The target was a universal stress protein from Halalkalicoccus jeotgali. The site spanned neighboring helices, a loop and the strand following it, offering both acidic side chains and backbone groups for hydrogen bonding.

Target sequence: MIVAAAIDGGRSSGHLVSEAAELADALGRELHVIHVMEQADMKQGTGDVEGPDARSIKQQAKDIAADTSSATSADFTPIGLIGQPVREVIEYTKVTI

Starting antibody Fv: VH: QVQLVQSGAEVKKPGSSVKVSCKASGGTSRNNLISWVRQAPGQGLEWMGWINIRYGNTNYAQKFQGRVIITADESSNTAYMELNSLKSEDTAVYYCAKASGYTQYGNRYSNGAGLDIWGQGTMVTVSS VL: DIVLTQTPLSLPVSLGDQASISCRSSQSLLNSNGINRLHWYLQKPGQSPKLLIYKASNRASGVPDRFSGSGSGTDFTLKISRVEAEDLGVYFCSQTLHTSPYTFGAGTKLELK

Folding the sequences together gives this model.
Amino acid sequence: MIVAAAIDGGRSSGHLVSEAAELADALGRELHVIHVMEQADMKQGTGDVEGPDARSIKQQAKDIAADTSSATSADFTPIGLIGQPVREVIEYTKVTI
Amino acid sequence: QVQLVQSGAEVKKPGSSVKVSCKASGGTSRNNLISWVRQAPGQGLEWMGWINIRYGNTNYAQKFQGRVIITADESSNTAYMELNSLKSEDTAVYYCAKASGYTQYGNRYSNGAGLDIWGQGTMVTVSS
Amino acid sequence: DIVLTQTPLSLPVSLGDQASISCRSSQSLLNSNGINRLHWYLQKPGQSPKLLIYKASNRASGVPDRFSGSGSGTDFTLKISRVEAEDLGVYFCSQTLHTSPYTFGAGTKLELK
Repeated sequence: MIVAAAIDGGRSSGHLVSEAAELADALGRELHVIHVMEQADMKQGTGDVEGPDARSIKQQAKDIAADTSSATSADFTPIGLIGQPVREVIEYTKVTI
Repeated sequence: QVQLVQSGAEVKKPGSSVKVSCKASGGTSRNNLISWVRQAPGQGLEWMGWINIRYGNTNYAQKFQGRVIITADESSNTAYMELNSLKSEDTAVYYCAKASGYTQYGNRYSNGAGLDIWGQGTMVTVSS
Repeated sequence: DIVLTQTPLSLPVSLGDQASISCRSSQSLLNSNGINRLHWYLQKPGQSPKLLIYKASNRASGVPDRFSGSGSGTDFTLKISRVEAEDLGVYFCSQTLHTSPYTFGAGTKLELK
């Protein structure tokens, strides 16, 4: 069982991560912080969602999740995904939870 | 390399307030949490709270809840600690401190709660 | 609040001695991620504290390998294999198990006999 926080990297993301961290701590559960990089944000030309560029983009999304997690002192697992935010978060929670 | 530079020493009367600044400079750090820790003369270390400079969220030690206000100005990369209703027992050196970042253990990340960057300290003396 | 009890409170040594400092926690510091959230600091007279060991056993950058940390759960130990003059001062353990509050032990003064 995990506590998952899906963030967009904006101004309110730090508060969301902080609240999720407190909940995970109270429940004795792992914290996962998820950022989804939208395909429109990826397209700076001819980017491929399945090649080395896609791994770079997933790493960028993961880095955003990790950097946002500096909003709390809690330990966490950062997750970078590519696609539509709502869809990808739902699919992640189905597989992981 | 990140450095934390604090405002100068202060002498205050009981019942007044003090506001100490802590400016981070000299580099880039992923960790934006600034903790405040005080040390009364001849005593140990006492954590007061932290703030995230980027997002503005805080956590306070219960002992200081209601008397301490920790704030930040992201544009100047500066955190502030304001302690109200000062008493003689608030005489202490006040430090700001931060971790340099998180560490990775496989797919898990451990936020840096070890404070490896400390300010020089600000002596606050409360006397009549 | 989590109480950290350090022993001894004063540790007289000769240069070159081994030194061992204990920190006992009122509750386990092993979090749900399997990480012991216990840290060690050295404070020399007139100076800010300096991080030595983080998360029980990891040496901070620039810390000599004569310093080692060990332990898990409630019992932790800092060891110095050969004390040098620059190692004298007060050692604090600290815990960050929960998001708030952090706490410190009372300190152990490492001093010359």

All structures and outcomes were computed from predicted interfaces, not measured. Numbering is sequential along each chain rather than by an antibody scheme. Binder residues carry VH or VL, and unprefixed residues belong to the target. Each variant was built on and compared with the working design, the best so far.

The first variant was VH p.Tyr55Gln/p.Asn57Thr, in CDR-H2. The tyrosine had rested against Gly14, Thr68 and Ala71, and the asparagine had hydrogen-bonded to the Ala71 backbone. Predicted affinity decreased. Neither new residue could be placed reliably, so lost aromatic packing was only a possible explanation.

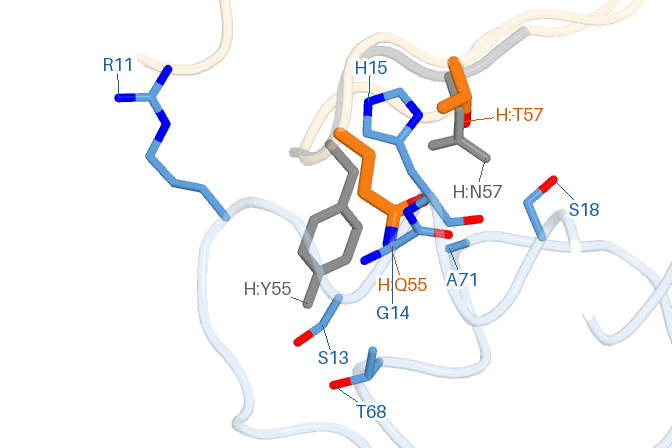
VH p.Tyr55Gln/p.Asn57Thr laid onto the earlier pose near Gly14, Thr68 and Ala71, with old side chains gray, new ones orange and target residues blue. Each close-up shows one of several predicted models, with close polar atoms joined by dashes; the text goes by what most predictions agree on, which may be fewer bonds.

VH p.Asn31Ser/p.Asn107Ile replaced two asparagines, the first grazing Ser70 and the second Thr77 and Pro78. It scored about level with the working design and was set aside. The serine made no lasting contact, and the isoleucine's packing on Thr77 may have offset a lost backbone hydrogen bond from VH Arg30 to Ser70.

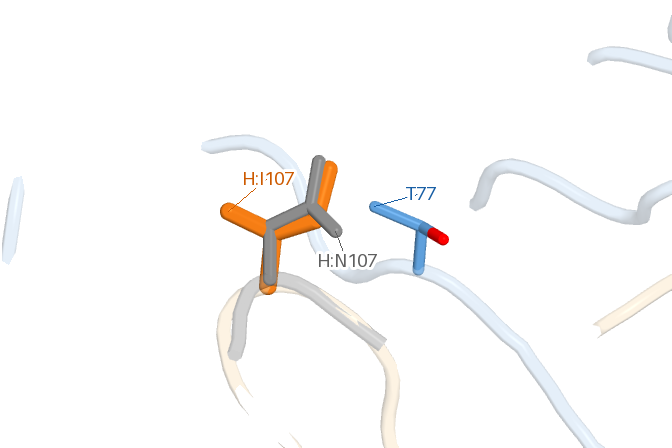
VH p.Asn107Ile beside Thr77.

In VL p.Ser32Ala/p.Leu97Phe, the serine had brushed Gly28, Arg29 and Glu30, while the leucine had no consistent partner. The modelled interface improved, and both mutations were carried forward. The alanine settled against Arg29 and Glu30, the phenylalanine just reached Asp25, and VL Ile35 met Asp75, although VH Arg30 lost its bond to Ser70. A methyl group plausibly suited the hydrocarbon portions of Arg29 and Glu30, but the mutations' contributions could not be separated.

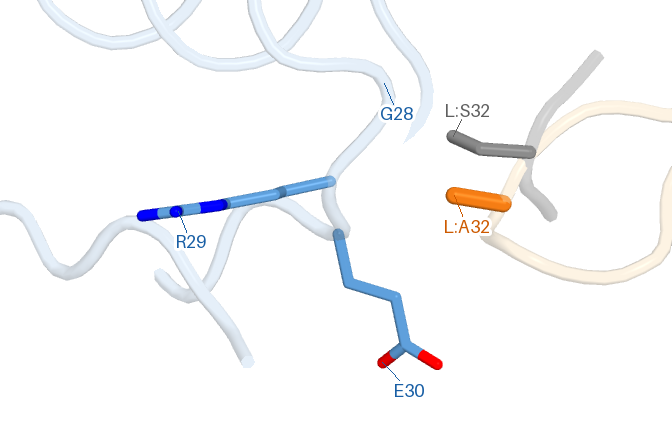
VL p.Ser32Ala beside Gly28, Arg29 and Glu30.

VH p.Leu33Phe/p.Tyr55Leu changed a leucine lying against Ser73 and a tyrosine lying against Gly14 and Ala71. The ranking hardly moved, and neither mutation was kept. The phenylalanine covered Ala71, Thr72 and Ser73, and the new leucine touched Gly14, His15 and Ala71, suggesting that other hydrophobic shapes could serve here.

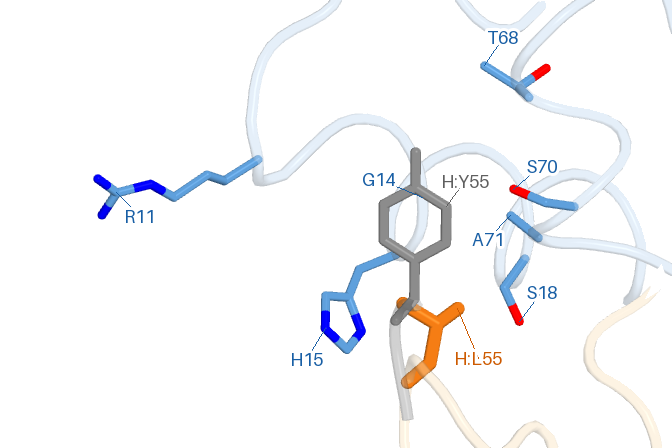
VH p.Tyr55Leu near Gly14, His15 and Ala71.

VL p.Thr99Ser altered a CDR-L3 threonine that hydrogen-bonded to Asp25 through both backbone and side chain. The calculation disfavored it. Serine only skimmed Glu22, Asp25 and Ser73. Since the hydroxyl remained, threonine's methyl branch had probably helped hold the bonding geometry.

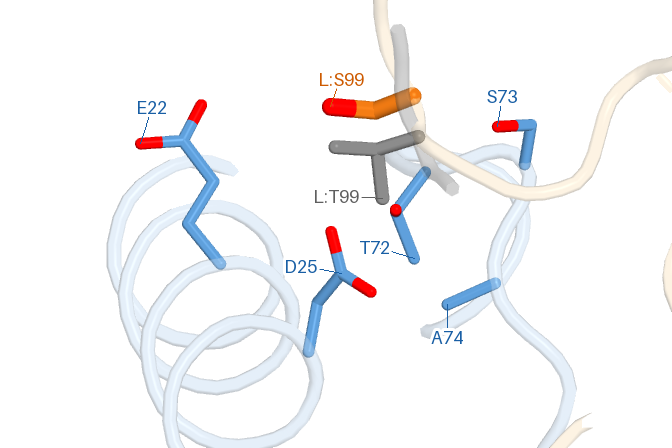
VL p.Thr99Ser near Glu22, Asp25 and Ser73.

VL p.Arg37Asn replaced a CDR-L1 arginine that formed a salt bridge with Asp75 and a hydrogen bond to the Ser73 backbone. This variant ranked worse. Asparagine hydrogen-bonded to Asp75, and VL Asn33 gained contact with Glu30, but a short neutral amide apparently could not replace arginine's charge and reach.

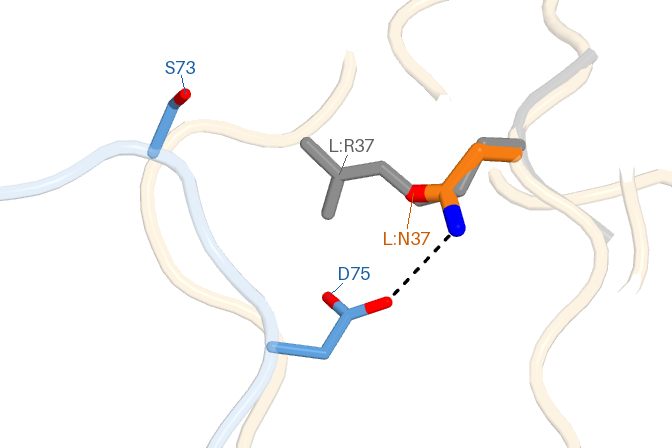
VL p.Arg37Asn with Ser73 and Asp75.

Next came VH p.Tyr109Phe/VL p.His98Ser. The CDR-H3 tyrosine had lain against Ala66, Phe76 and Pro78, pairing backbones with Phe76, while the histidine had packed against and hydrogen-bonded to Asp25. The pair scored below the working design. Phenylalanine lost only the Ala66 contact, serine bonded to Asp25 and touched Ala74, and VH packing shifted around Ala71. Either trimmed side chain could have been responsible.

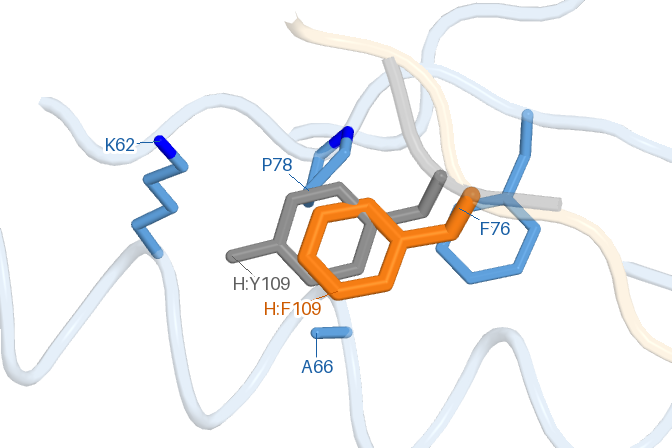
VH p.Tyr109Phe among Ala66, Phe76 and Pro78.

VL p.Ala32Ser/p.His98Arg exchanged the alanine on Arg29 and Glu30 and the histidine bonded to Asp25. The modelled interface deteriorated. Serine merely grazed Gly28 and Arg29, arginine did likewise at Asp25 and Ser73, and VL Ile35 left Asp75. Looser contact in both loops was the likely cause.

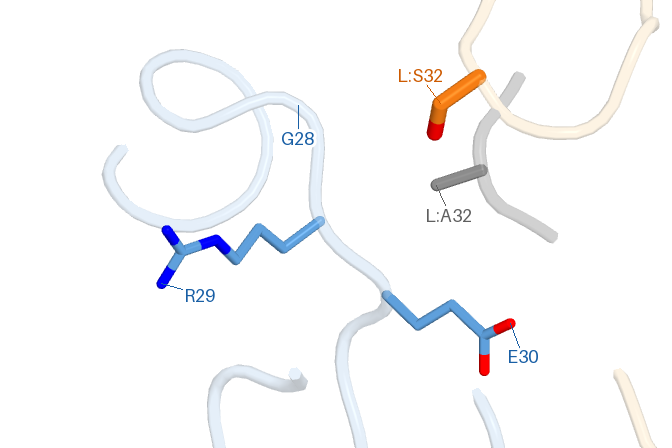
VL p.Ala32Ser beside Gly28, Arg29 and Glu30.

VH p.Asn111Ser/VL p.His98Leu changed the same histidine and a CDR-H3 asparagine that bonded to the Ser69 and Thr72 backbones and touched Ser73, Asp75 and Phe76. Predicted affinity fell. Serine bonded instead to the Ser73 and Ala74 backbones and lost Phe76, while leucine met Asp25 without a hydrogen bond. Either change might have carried the cost.

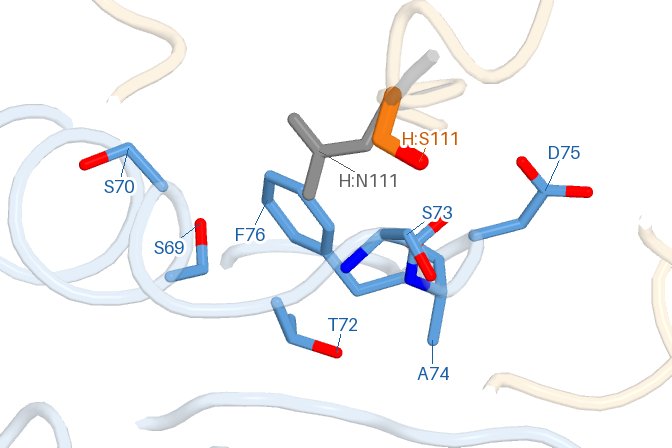
VH p.Asn111Ser near Ser69, Thr72, Ser73 and Ala74.

VH p.Tyr109Gly/VL p.His98Lys removed the ring lying on Ala66, Phe76 and Pro78, along with the histidine at Asp25. Predicted affinity was essentially unchanged, and the working design stayed. Glycine preserved the backbone pairing with Phe76, and lysine lay against Asp25. That pairing may have mattered more than the ring, though lysine's positive charge could have masked a loss.

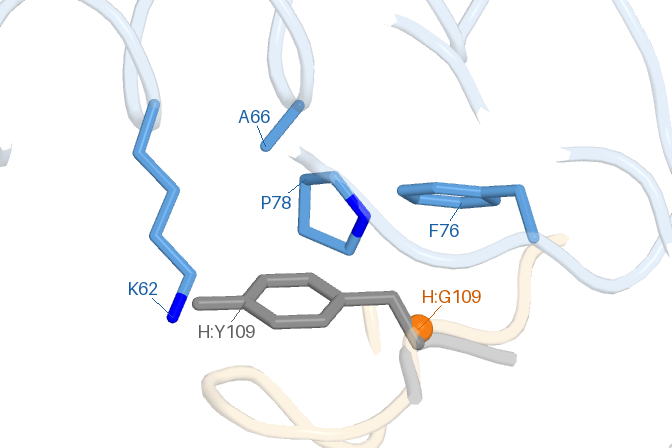
VH p.Tyr109Gly with Ala66, Phe76 and Pro78.

VH p.Gly112Arg added a side chain at a CDR-H3 position with no regular target contact. It was favored by the calculation and became the working design. Arginine formed salt bridges with Asp25 and Asp75, bonded to the backbone and side chain of Ser73, and packed along Ser73 and Ala74. Elsewhere, VH Trp50 and VH Asn52 gained packing, while VH Tyr55, VH Asn57 and VH Tyr109 gave up contacts. The gain probably came from setting a long, positive side chain between the acidic residues.

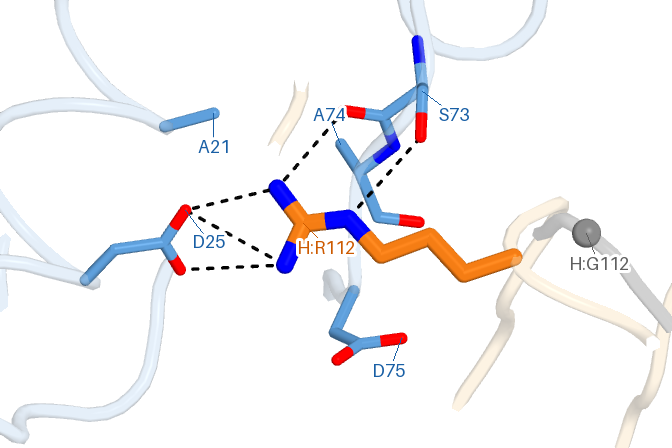
VH p.Gly112Arg with Asp25, Ser73, Ala74 and Asp75.

VH p.Asn52Tyr replaced a CDR-H2 asparagine that sat against Ala71 and bonded to the Ser70 and Ala71 backbones. The variant ranked far worse. No dependable pose emerged, but a bulky ring may have been unable to fit where the small amide had approached the backbone.

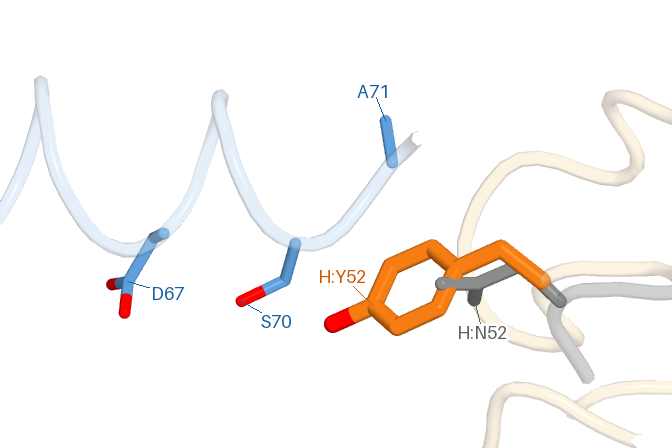
VH p.Asn52Tyr near Asp67, Ser70 and Ala71.

In VH p.Asn57Tyr/p.Gln104Glu, the asparagine had bonded to the Ala71 backbone, and the glutamine had lacked a stable contact. Predicted affinity increased, and both mutations were retained. Tyrosine reached the Arg11 and His15 backbones with hydrogen bonds and lay against Gly14, His15 and Ala71. Glutamate found no partner, although other CDR-H3 contacts shifted. The tyrosine's reach offered one explanation, but this variant did not isolate it.

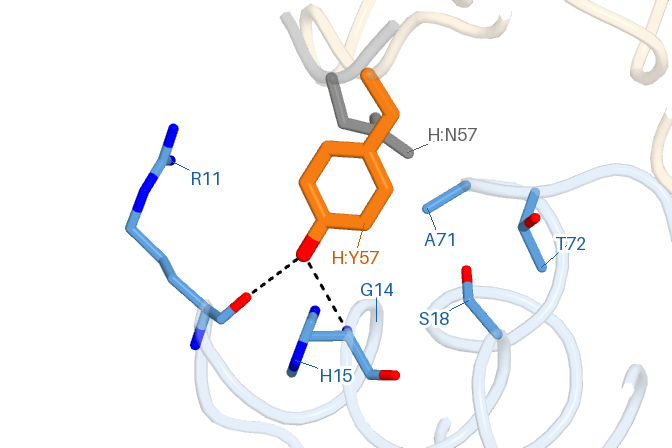
VH p.Asn57Tyr with Arg11, Gly14, His15 and Ala71.

VH p.Arg108Ser shortened an arginine that by then only brushed Glu30, Phe76 and Thr77. It scored below the working design. Serine still grazed Phe76 and Thr77, while VH Asn111 lost its packing on Thr72 and Ser73. The arginine may have supported the loop's shape or attracted Glu30 from a distance.

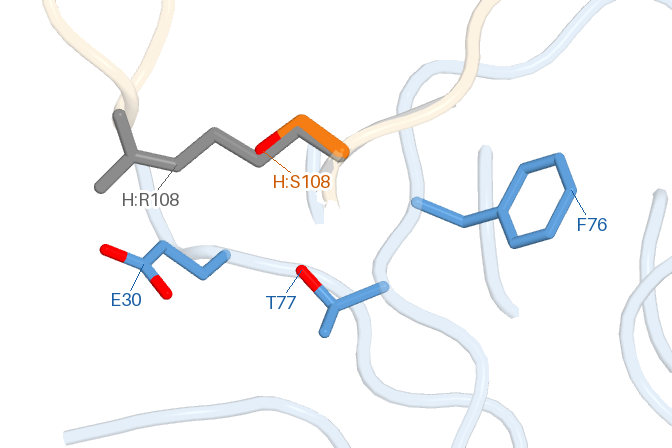
VH p.Arg108Ser near Glu30, Phe76 and Thr77.

For VH p.Asn111Ser/VL p.His98Arg, the starting point was an asparagine bonded to the Ser70, Thr72 and Ala74 backbones and a histidine now only skimming Asp25 and Ser73. The calculation showed no clear preference, so the pair was dropped. Serine kept the Thr72 and Ala74 bonds, and arginine remained peripheral, suggesting that little of value had been removed.

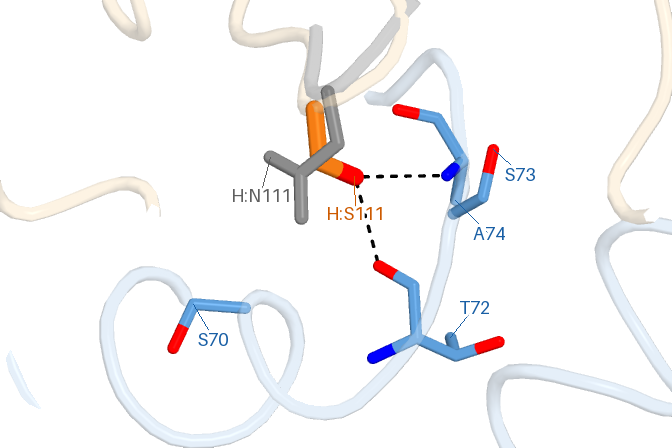
VH p.Asn111Ser near Ser70, Thr72 and Ala74.

VH p.Tyr57Asn/p.Leu115Phe reverted the tyrosine reaching Arg11, Gly14 and His15 and changed a leucine with no persistent contact. It ranked about equally and was not adopted. Asparagine regained the Ala71 backbone bond, and phenylalanine did not engage the target. The contacts did not explain this tolerance, which cautioned against crediting the earlier gain to VH Tyr57 alone.

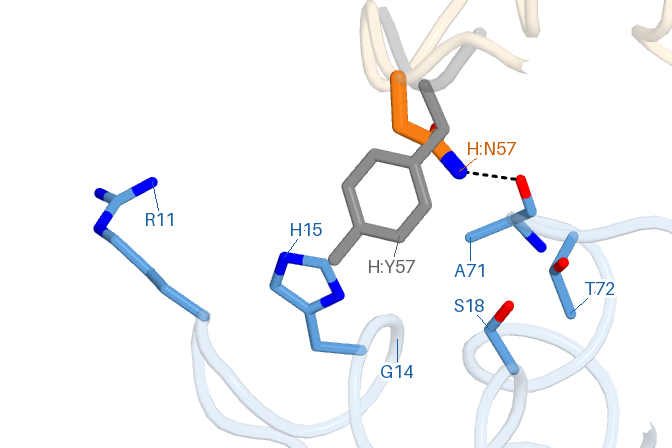
VH p.Tyr57Asn with Arg11, His15 and Ala71.

VH p.Tyr102Asn replaced a CDR-H3 tyrosine that bonded to the Ala66 backbone and rested on Ser70 and Phe76. Predicted affinity held about steady, and the tyrosine stayed. The asparagine's hydrogen bond to Ser70, with a new one from VH Tyr57 to the Gly14 backbone, may have compensated for lost packing.

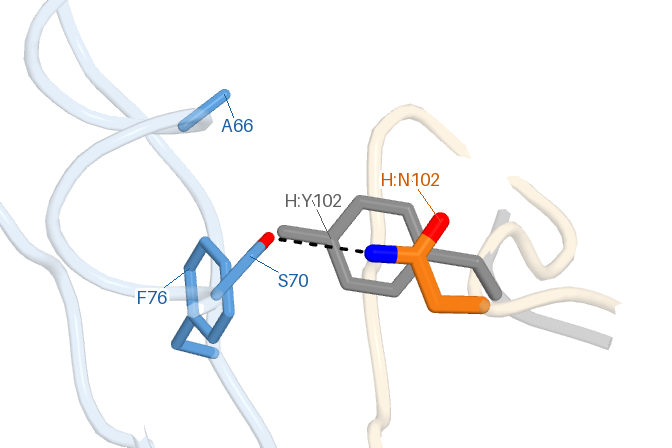
VH p.Tyr102Asn near Ala66, Ser70 and Phe76.

VH p.Asn111Ser, made alone, changed the asparagine holding the Ser70, Thr72 and Ala74 backbones. It scored much like the working design, which was kept. Serine retained the Thr72 and Ala74 bonds, and VH Tyr102 picked up the Ser70 backbone. A smaller polar residue apparently sufficed in this setting.

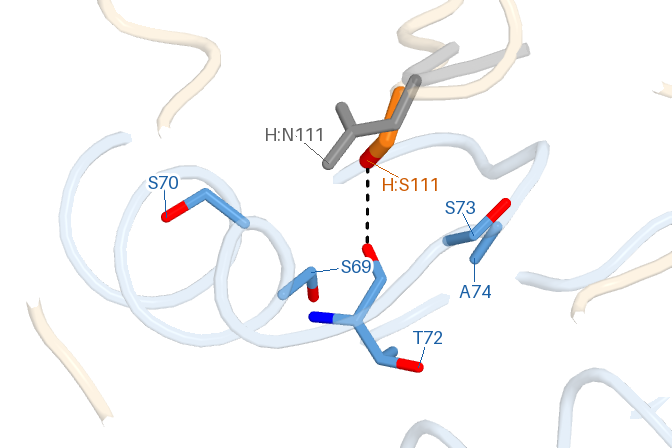
VH p.Asn111Ser beside Ser70, Thr72, Ser73 and Ala74.

The best design overall combined VH p.Asn57Tyr/p.Gln104Glu/p.Gly112Arg with VL p.Ser32Ala/p.Leu97Phe. It ranked far better than the start, with moderate confidence in its predicted interface.

Final design: VH: QVQLVQSGAEVKKPGSSVKVSCKASGGTSRNNLISWVRQAPGQGLEWMGWINIRYGYTNYAQKFQGRVIITADESSNTAYMELNSLKSEDTAVYYCAKASGYTEYGNRYSNRAGLDIWGQGTMVTVSS VL: DIVLTQTPLSLPVSLGDQASISCRSSQSLLNANGINRLHWYLQKPGQSPKLLIYKASNRASGVPDRFSGSGSGTDFTLKISRVEAEDLGVYFCSQTFHTSPYTFGAGTKLELK

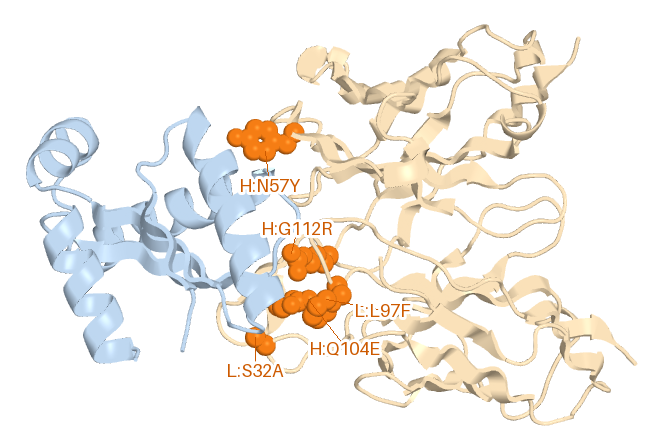
The final complex, with the target pale blue, the binder pale orange and side chains that differ from the start as orange spheres.

Against this target, the predictions favored long, positive side chains at the acidic patch: VH Arg112 between Asp25 and Asp75, and VL Arg37 at Asp75. They also favored a compact amide at VH Asn52 against the Ser70 and Ala71 backbones, a branched hydroxyl side chain at VL Thr99, and arginine at VH position 108 despite its light contacts. A small nonpolar residue at VL position 32 and an aromatic one at VH position 57 were favored only within paired mutations. VH positions 102 and 111 accepted smaller polar residues in the final design, and VH position 109 paired with the Phe76 backbone whichever residue was tried. The changes to avoid, by these predictions, were adding bulk at VH Asn52, trading VL Arg37 or VH Arg108 for short neutral residues, and trimming VL Thr99 to serine.